The target is the bacterial penicillin-binding protein activator LpoB.

Target sequence: MNTRRLLLSALVAVSLAGCGGPRAFTRGTYEDPNTIEMLGDRFNENDLQLIAKKMAESLASSPRFVQAAPQGQPLPIVLVGKLRNSTSEHIDMRSLADKIQTALAQTGRFALVDQAARQDIAEEYEYQQSGYVNPNAAKAPGQQASVDFLMTGDLASIIQEVGRDKLVYYKMTAKLNDVRTGTIAWTDEKQIRKKFEKQGVSW

Starting minibinder sequence: ETYEEKAEEMAAWLTQMMEQDEDYREFVLENAEDPEEMYAEFYADDPEFAALLIEAFREVVEYFEEEEAQQ

Modelled complex:
Amino acid sequence: MNTRRLLLSALVAVSLAGCGGPRAFTRGTYEDPNTIEMLGDRFNENDLQLIAKKMAESLASSPRFVQAAPQGQPLPIVLVGKLRNSTSEHIDMRSLADKIQTALAQTGRFALVDQAARQDIAEEYEYQQSGYVNPNAAKAPGQQASVDFLMTGDLASIIQEVGRDKLVYYKMTAKLNDVRTGTIAWTDEKQIRKKFEKQGVSW
Amino acid sequence: ETYEEKAEEMAAWLTQMMEQDEDYREFVLENAEDPEEMYAEFYADDPEFAALLIEAFREVVEYFEEEEAQQ
């Protein structure tokens, strides 16, 4: 081991003691110009809207979708499917999916599946990909053909503690799957970076 | 606590998390440039501290990359 690695290793035992009391995040943020973002250490409603907007804009401006549909052609039909939560947080991934759908609709480049029907279509697509088909429950060919593309995605995070700071890096990865061909029509990654300051018991 | 101690505590925490969770480790290694940019951004007013954090983070990444190379 070099001298620097020995020094880094020698301090490992201190950081796990859990320095925060019941008031770890209560007051210090009002003194920092960035304090509004410092008040919450959770992925919040503003973060949901921000990442949904970033993702929808990326898709709508991508080479395959930046142009309006050909004259006389309907808009491509998109279903935003289940988004995986790979973070350690309880995040309302259905709300994120709904915000992405709303942002995509607002671009005018996509037709979105009715929200009430979305769950049924996603379940049927996943069932067919499982390799199990119940002949007695089988739908007629083409019943799921109202969807052109299925969006899937994952939200992950890196959490770090630096002295009294908590740093959180979020990345959403998304793919748009062509339902007819099984190919990826678009993929992208969007990130959010946050810093939170821990506070001891103080006034 | 010194800047060096804070950087070492960060590295120790990150190392522990990466040892405990292979998916987390792979995510960090695949995205190693992003935490470095984050340190430079959040600690721009304190470039000495930002440099220490970046160096400590790189040492953690190199440690795990060397472990994978030996497998």
């Amino acid at each position: 081991m070099n001298t620097r690695r020995l020094l880094l290793s020698a301090l490992v035992a201190v950081s796990l003691a859990g320095c925060g009391g019941p008031r770890a995040f209560t007051r210090g943020t009002y003194e920092d110009p960035n304090t509004i973002e410092m008040l919450g250490d959770r992925f919040n409603e503003n973060d949901l809207q921000l990442i949904a907007k970033k993702m929808a804009e990326s898709l709508a401006s991508s080479p395959r979708f930046v142009q309006a549909a050909p004259q006389g052609q309907p808009l491509p039909i998109v279903l935003v499917g289940k988004l995986r939560n790979s973070t350690s947080e309880h995040i309302d991934m259905r709300s994120l999916a709904d915000k992405i759908q709303t942002a995509l609709a607002q671009t005018g480049r996509f037709a979105l599946v009715d929200q009430a029907a979305r769950q049924d279509i996603a379940e049927e697509y996943e069932y067919q990909q499982s390799g199990y088909v119940n002949p007695n429950a089988a739908k007629a060919p083409g019943q799921q053909a109202s969807v052109d593309f299925l969006m899937t995605g994952d939200l992950a995070s890196i959490i770090q503690e630096v002295g009294r700071d908590k740093l959180v890096y979020y990345k959403m990865t998304a793919k748009l799957n062509d339902v007819r061909t099984g190919t990826i029509a678009w993929t992208d990654e969007k990130q959010i970076r946050k810093k939170f300051e821990k506070q001891g018991v103080s006034w | 606590e010194t800047y060096e101690e804070k950087a070492e505590e960060m590295a120790a925490w990150l190392t522990q998390m990466m040892e405990q969770d292979e998916d987390y480790r792979e995510f960090v290694l695949e995205n190693a440039e992003d935490p470095e940019e984050m340190y430079a951004e959040f600690y721009a007013d304190d470039p000495e501290f930002a440099a220490l954090l970046i160096e400590a983070f790189r040492e953690v990444v190199e440690y795990f990359e060397e472990e994978e190379a030996q497998q």

All structures and binding changes described here are computed predictions, not measurements.

## Variant 1: Phe27 to Tyr

With binder Phe27 changed to Tyr, the interface is predicted to bind worse. Phe27, in the second helix, lies against the target's strand residues Ala156, Ser157, Ile158, Tyr169 and Lys171. Tyr adds only a hydroxyl, yet the variant has no reliable pose, suggesting little room for a polar tip here. The starting design is kept.

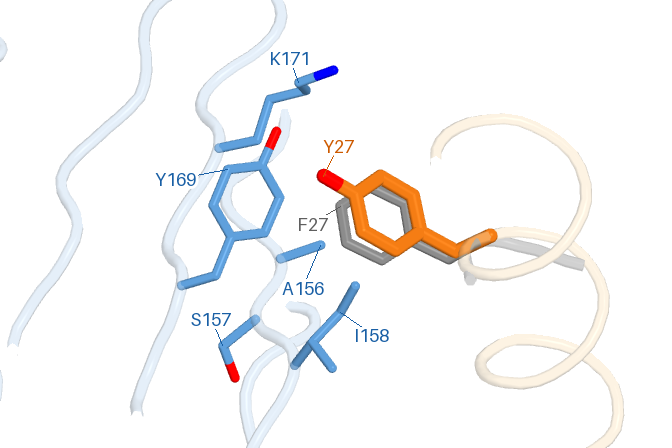
Phe27 to Tyr, overlaid on the earlier pose near target Ile158, Tyr169 and Lys171, with the old side chain gray, the new one orange and target residues blue. In every panel, a dashed line is a polar contact in that particular model; the description keeps to bonds found in a majority of the models.

## Variant 2: Lys6 to Ile

The predicted affinity of the Lys6 to Ile variant comes out ahead of the starting design. In the binder's first helix, Lys6 touches only the target's loop residue Gly163, whereas Ile6 also reaches Val162. A branched hydrocarbon plausibly suits this nonpolar spot better than a flexible, charged chain. Ile6 is carried forward.

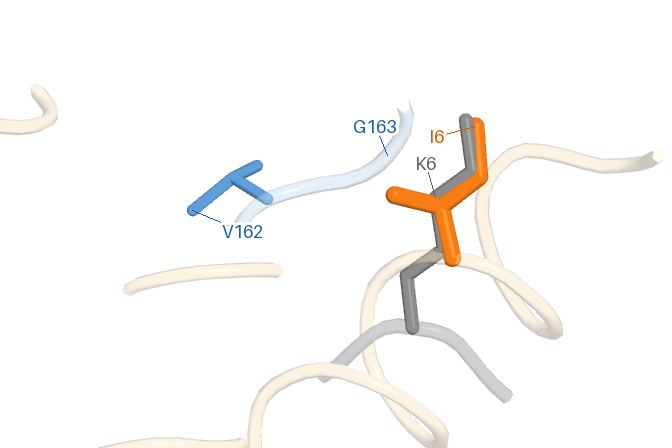
Lys6 to Ile, beside target Val162 and Gly163.

## Variant 3: Trp13 to Met

The Trp13 to Met variant is expected to lose much of its affinity. Trp13, in the binder's first helix, rests on target Gly21, and with Met the complex cannot be placed with confidence. A flexible chain replaces a broad ring, but this modest contact hardly explains so large a change. Trp13 stays.

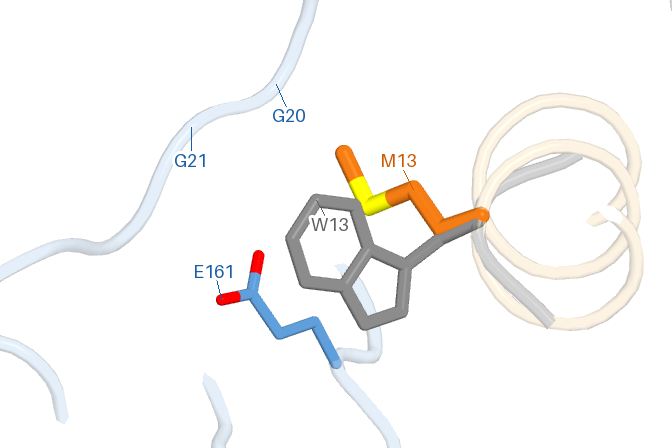
Trp13 to Met, overlaid on the earlier pose near target Gly20, Gly21 and Glu161.

## Variant 4: Phe42 to Ile and Leu53 to Val

If tested together, Phe42 to Ile and Leu53 to Val should come out far behind the best design so far. Binder Phe42, in the second helix, packs against target Leu167, Arg193, Lys194 and Lys195, while Leu53, in the third, meets Val162. No dependable pose emerges. Both replacements are smaller and may leave gaps, but their effects cannot be separated. Neither is kept.

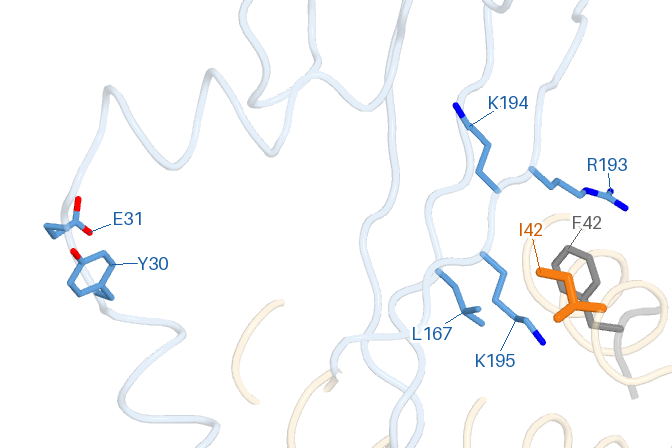
Phe42 to Ile, with target residues including Leu167, Arg193, Lys194 and Lys195.

## Variant 5: Trp13 to Phe

For the Trp13 to Phe variant, the modelled interface binds far worse. The binder's Trp13 touches target Gly21, whereas the Phe version has an uncertain placement. Keeping an aromatic ring is evidently not enough, and the contacts do not show why. The mutation is dropped.

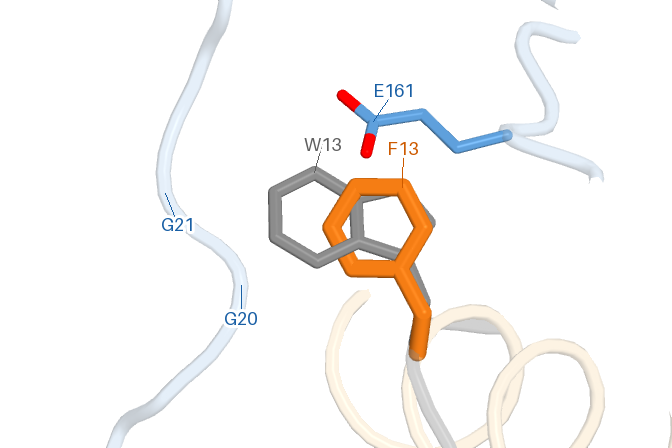
Trp13 to Phe, superimposed on the earlier pose beside target Gly20, Gly21 and Glu161.

## Variant 6: Tyr39 to Arg and Glu41 to Tyr

With Tyr39 to Arg and Glu41 to Tyr, the computed affinity falls far behind the best design so far. In the binder's second helix, Tyr39 hydrogen-bonds to target Gln160 and packs against it and Leu167, while Glu41 forms a salt bridge with Arg193. The variant lacks a trustworthy pose. Losing the ring, losing the acid or adding positive charge near a basic surface could each contribute. Both mutations are discarded.

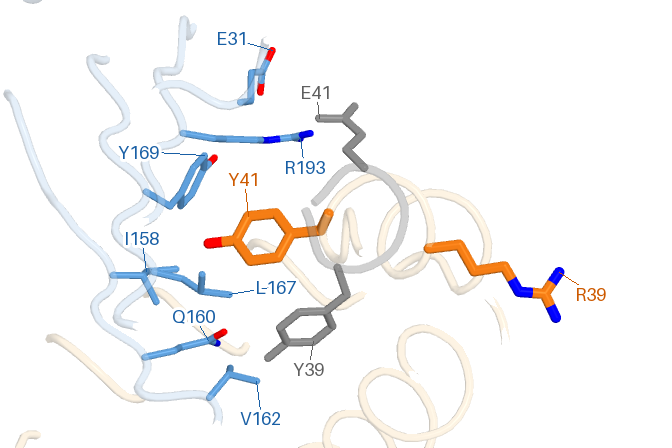
Tyr39 to Arg and Glu41 to Tyr, overlaid on the earlier pose near target Gln160, Leu167 and Arg193.

## Variant 7: Ala40 to Val

The Ala40 to Val variant is predicted to gain affinity. Neither side chain at this position in the binder's second helix makes lasting contact with the target. Elsewhere, binder Met10 now packs against target Glu161, and binder Asp34 gains a salt bridge with Arg193. The effect therefore seems indirect, perhaps because the larger side chain adjusts how the helices sit. Val40 joins Ile6 in the best design so far.

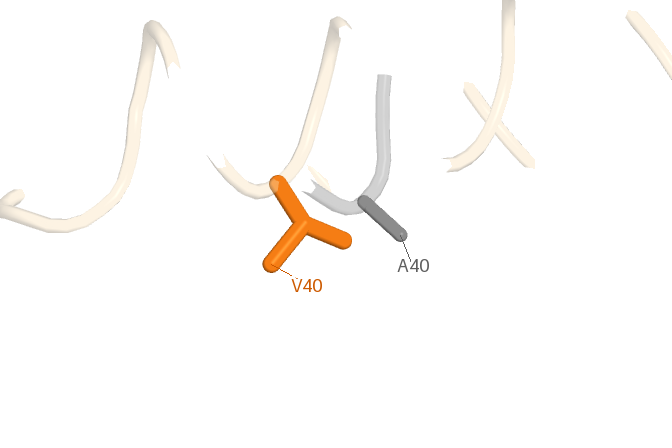
Ala40 to Val, with no target residue near enough to be drawn.

## Variant 8: Phe27 to Lys

If Phe27 to Lys is tested, it should fall well short of the best design so far. The binder loses the ring that covers the target's Ile158 and Tyr169 patch, and no clear binding mode remains. Lys also brings positive charge to a site bordered by target Lys171. As with Tyr, the result suggests that polar groups fit poorly here. Phe27 is retained.

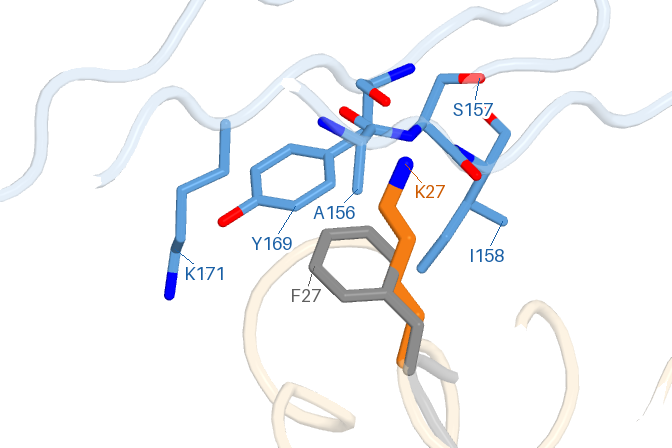
Phe27 to Lys, laid over the earlier pose near target Ile158, Tyr169 and Lys171.

## Variant 9: Phe42 to Gln and Tyr43 to Phe

With Phe42 to Gln and Tyr43 to Phe, the interface is predicted to bind much more weakly. Gln removes the binder ring that lies on target Leu167 and the Arg193 to Lys195 stretch. Binder Tyr43 touches target Val162 and hydrogen-bonds to Asp165, a bond that the Phe side chain cannot make. Either loss could underlie the poorly defined pose, and neither mutation is adopted.

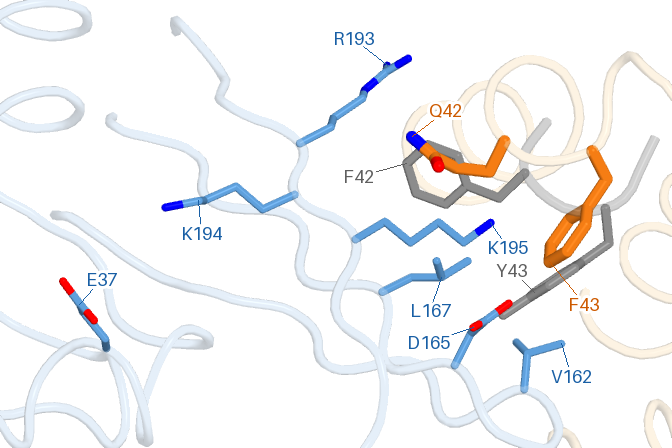
Phe42 to Gln and Tyr43 to Phe, with target residues including Val162, Asp165, Leu167 and Arg193.

## Variant 10: Val28 to Lys and Tyr39 to Phe

The expected affinity of the variant with Val28 to Lys and Tyr39 to Phe comes out far behind the best design so far. Binder Val28, in the second helix, packs on target Ile158, an unpromising neighbour for a charge. Phe39 keeps the ring but lacks the hydroxyl for bonding to target Gln160. The docking becomes uncertain, and either mutation may be responsible. Both are set aside.

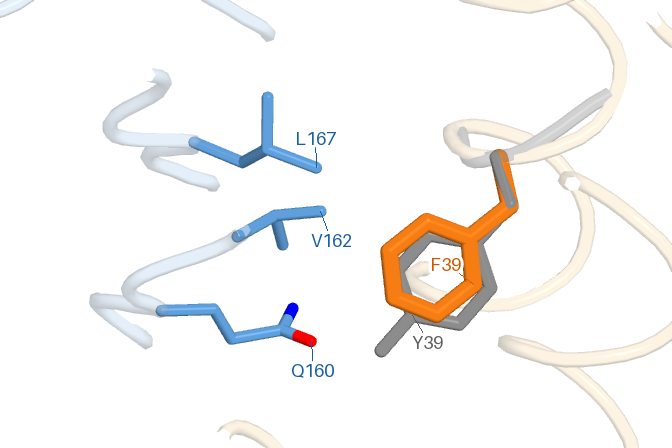
Tyr39 to Phe, overlaid on the earlier pose near target Gln160, Val162 and Leu167.

## Variant 11: Trp13 to Lys and Gln16 to His

The variant with Trp13 to Lys and Gln16 to His is predicted to gain affinity. In the best design so far, binder Trp13 packs on target Glu161. Lys13 keeps that contact and adds a salt bridge to it, although it also approaches the like charge of target Lys198. Binder Gln16, also in the first helix, only grazes target Val14, and His16 has no persistent contact.

Charge pairing, which neither Met nor Phe can offer, is a plausible reason for the result. However, the pose shifts, His16 arrives at the same time, and those earlier variants lacked Val40, so Lys13 cannot take sole credit. Both mutations are carried forward.

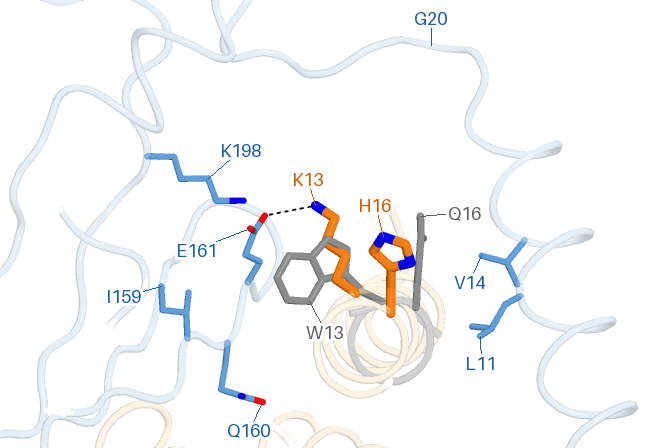
Trp13 to Lys and Gln16 to His, with target residues including Val14, Glu161 and Lys198.

## Variant 12: Phe27 to Leu and Tyr39 to Gln

If tested, Phe27 to Leu with Tyr39 to Gln should trail the best design so far by a wide margin. Leu remains nonpolar but offers less surface to target Ile158 and Tyr169. Gln can hydrogen-bond but has no ring to lay against target Gln160 and Leu167. No convincing pose is found, which hints that shape matters at one or both binder positions. Neither mutation is kept.

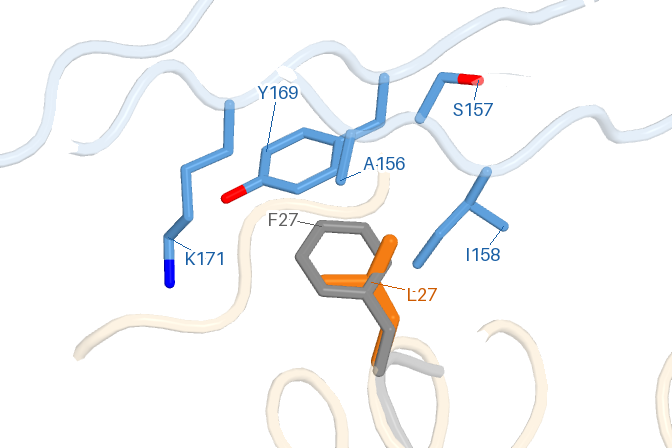
Phe27 to Leu, superimposed on the earlier pose near target Ala156, Ile158 and Tyr169.

## Variant 13: Phe42 to Asp and Tyr63 to Glu

For Phe42 to Asp with Tyr63 to Glu, the computed interface binds far worse. Binder Asp42 still touches target Lys195 but gives up Leu167, Arg193 and Lys194, and forms no salt bridge despite these basic neighbours. Position 63, in the third helix, makes no sustained target contact before or after.

The pose shifts: binder Phe27 and Asn31 lose their packing on target Tyr169, Asn31 settles against Lys171, and binder Asp34 trades its salt bridge with Arg193 for one with Lys171. Lost packing at position 42 is a likely cause, though Glu63 could affect the binder's fold. Both mutations are dropped.

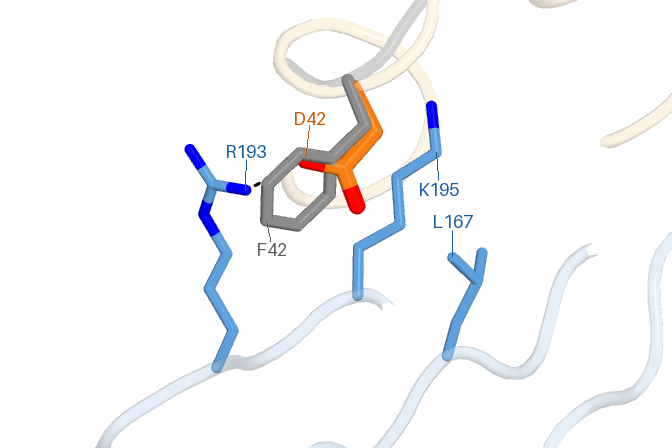
Phe42 to Asp, with the old binder laid onto the new pose beside target Leu167, Arg193 and Lys195.

## Variant 14: Glu67 to Ala

The predicted affinity of the Glu67 to Ala variant comes out about even with the best design so far. The pose moves, but neither residue, late in the binder's third helix, engages the target consistently, which fits the neutral result. Glu67 stays.

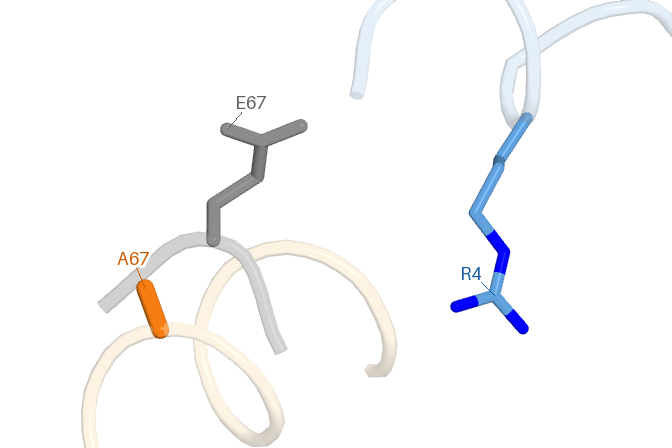
Glu67 to Ala, near target Arg4.

## Variant 15: Tyr24 to Trp and Phe27 to Tyr

The variant with Tyr24 to Trp and Phe27 to Tyr is expected to lose affinity sharply. Binder Tyr24, in the second helix, packs on target Ile158 and hydrogen-bonds to the backbone of Ile159. Trp is bulkier and lacks the hydroxyl, and the variant's placement is unreliable. Tyr27 was unfavorable alone in an earlier background, so the share due to Trp24 is unclear. Neither is adopted.

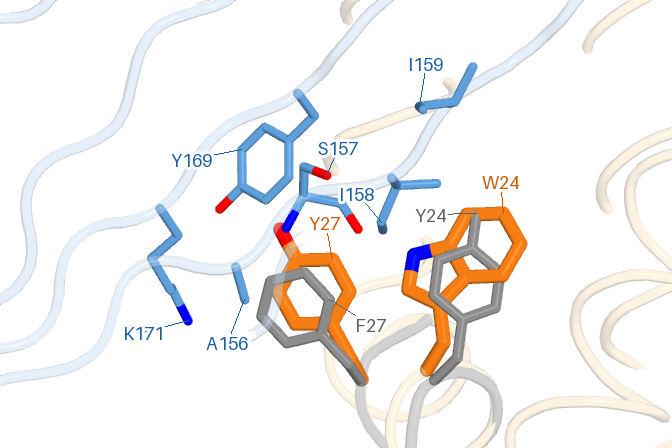
Tyr24 to Trp and Phe27 to Tyr, overlaid on the earlier pose near target Ile158, Ile159, Tyr169 and Lys171.

## The resulting design

The best design overall is variant 11, which carries Lys6 to Ile, Trp13 to Lys, Gln16 to His and Ala40 to Val. It is predicted to bind far better than the start, with a confidently modelled interface.

Final sequence: ETYEEIAEEMAAKLTHMMEQDEDYREFVLENAEDPEEMYVEFYADDPEFAALLIEAFREVVEYFEEEEAQQ

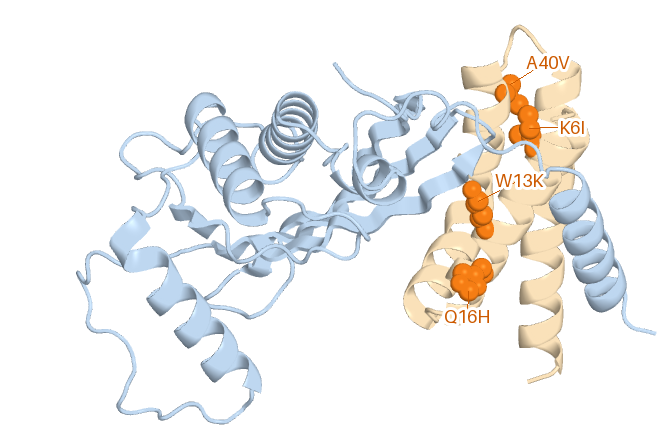
The final complex, with the target pale blue, the binder pale orange and side chains that differ from the start as orange spheres.

## What LpoB asks of a binder

The predictions favor nonpolar packing across the target's strands, supported by well-placed polar groups. The binder's second helix carries most of this: Phe27 and Val28 cover target Ile158, with Phe27 extending to Tyr169, while Met38 and Phe42 lie on Leu167 and Arg193. Binder Tyr24, Tyr39 and Tyr43 combine packing with hydrogen bonds to the target's Ile159 backbone, Gln160 and Asp165, respectively. Acidic binder residues at 34, 37 and 41 pair with target Arg193.

Target Val162 suits hydrophobic partners, supplied by binder Ile6, Phe49 and Leu53. Lys13, opposite target Glu161, is favored in combination with His16, and Val40 appears to help indirectly.

The predictions argue against Tyr or Lys at binder position 27 and against Met or Phe at 13. They also discourage shrinking Phe42 or replacing the interface tyrosines, although that evidence comes only from paired mutations.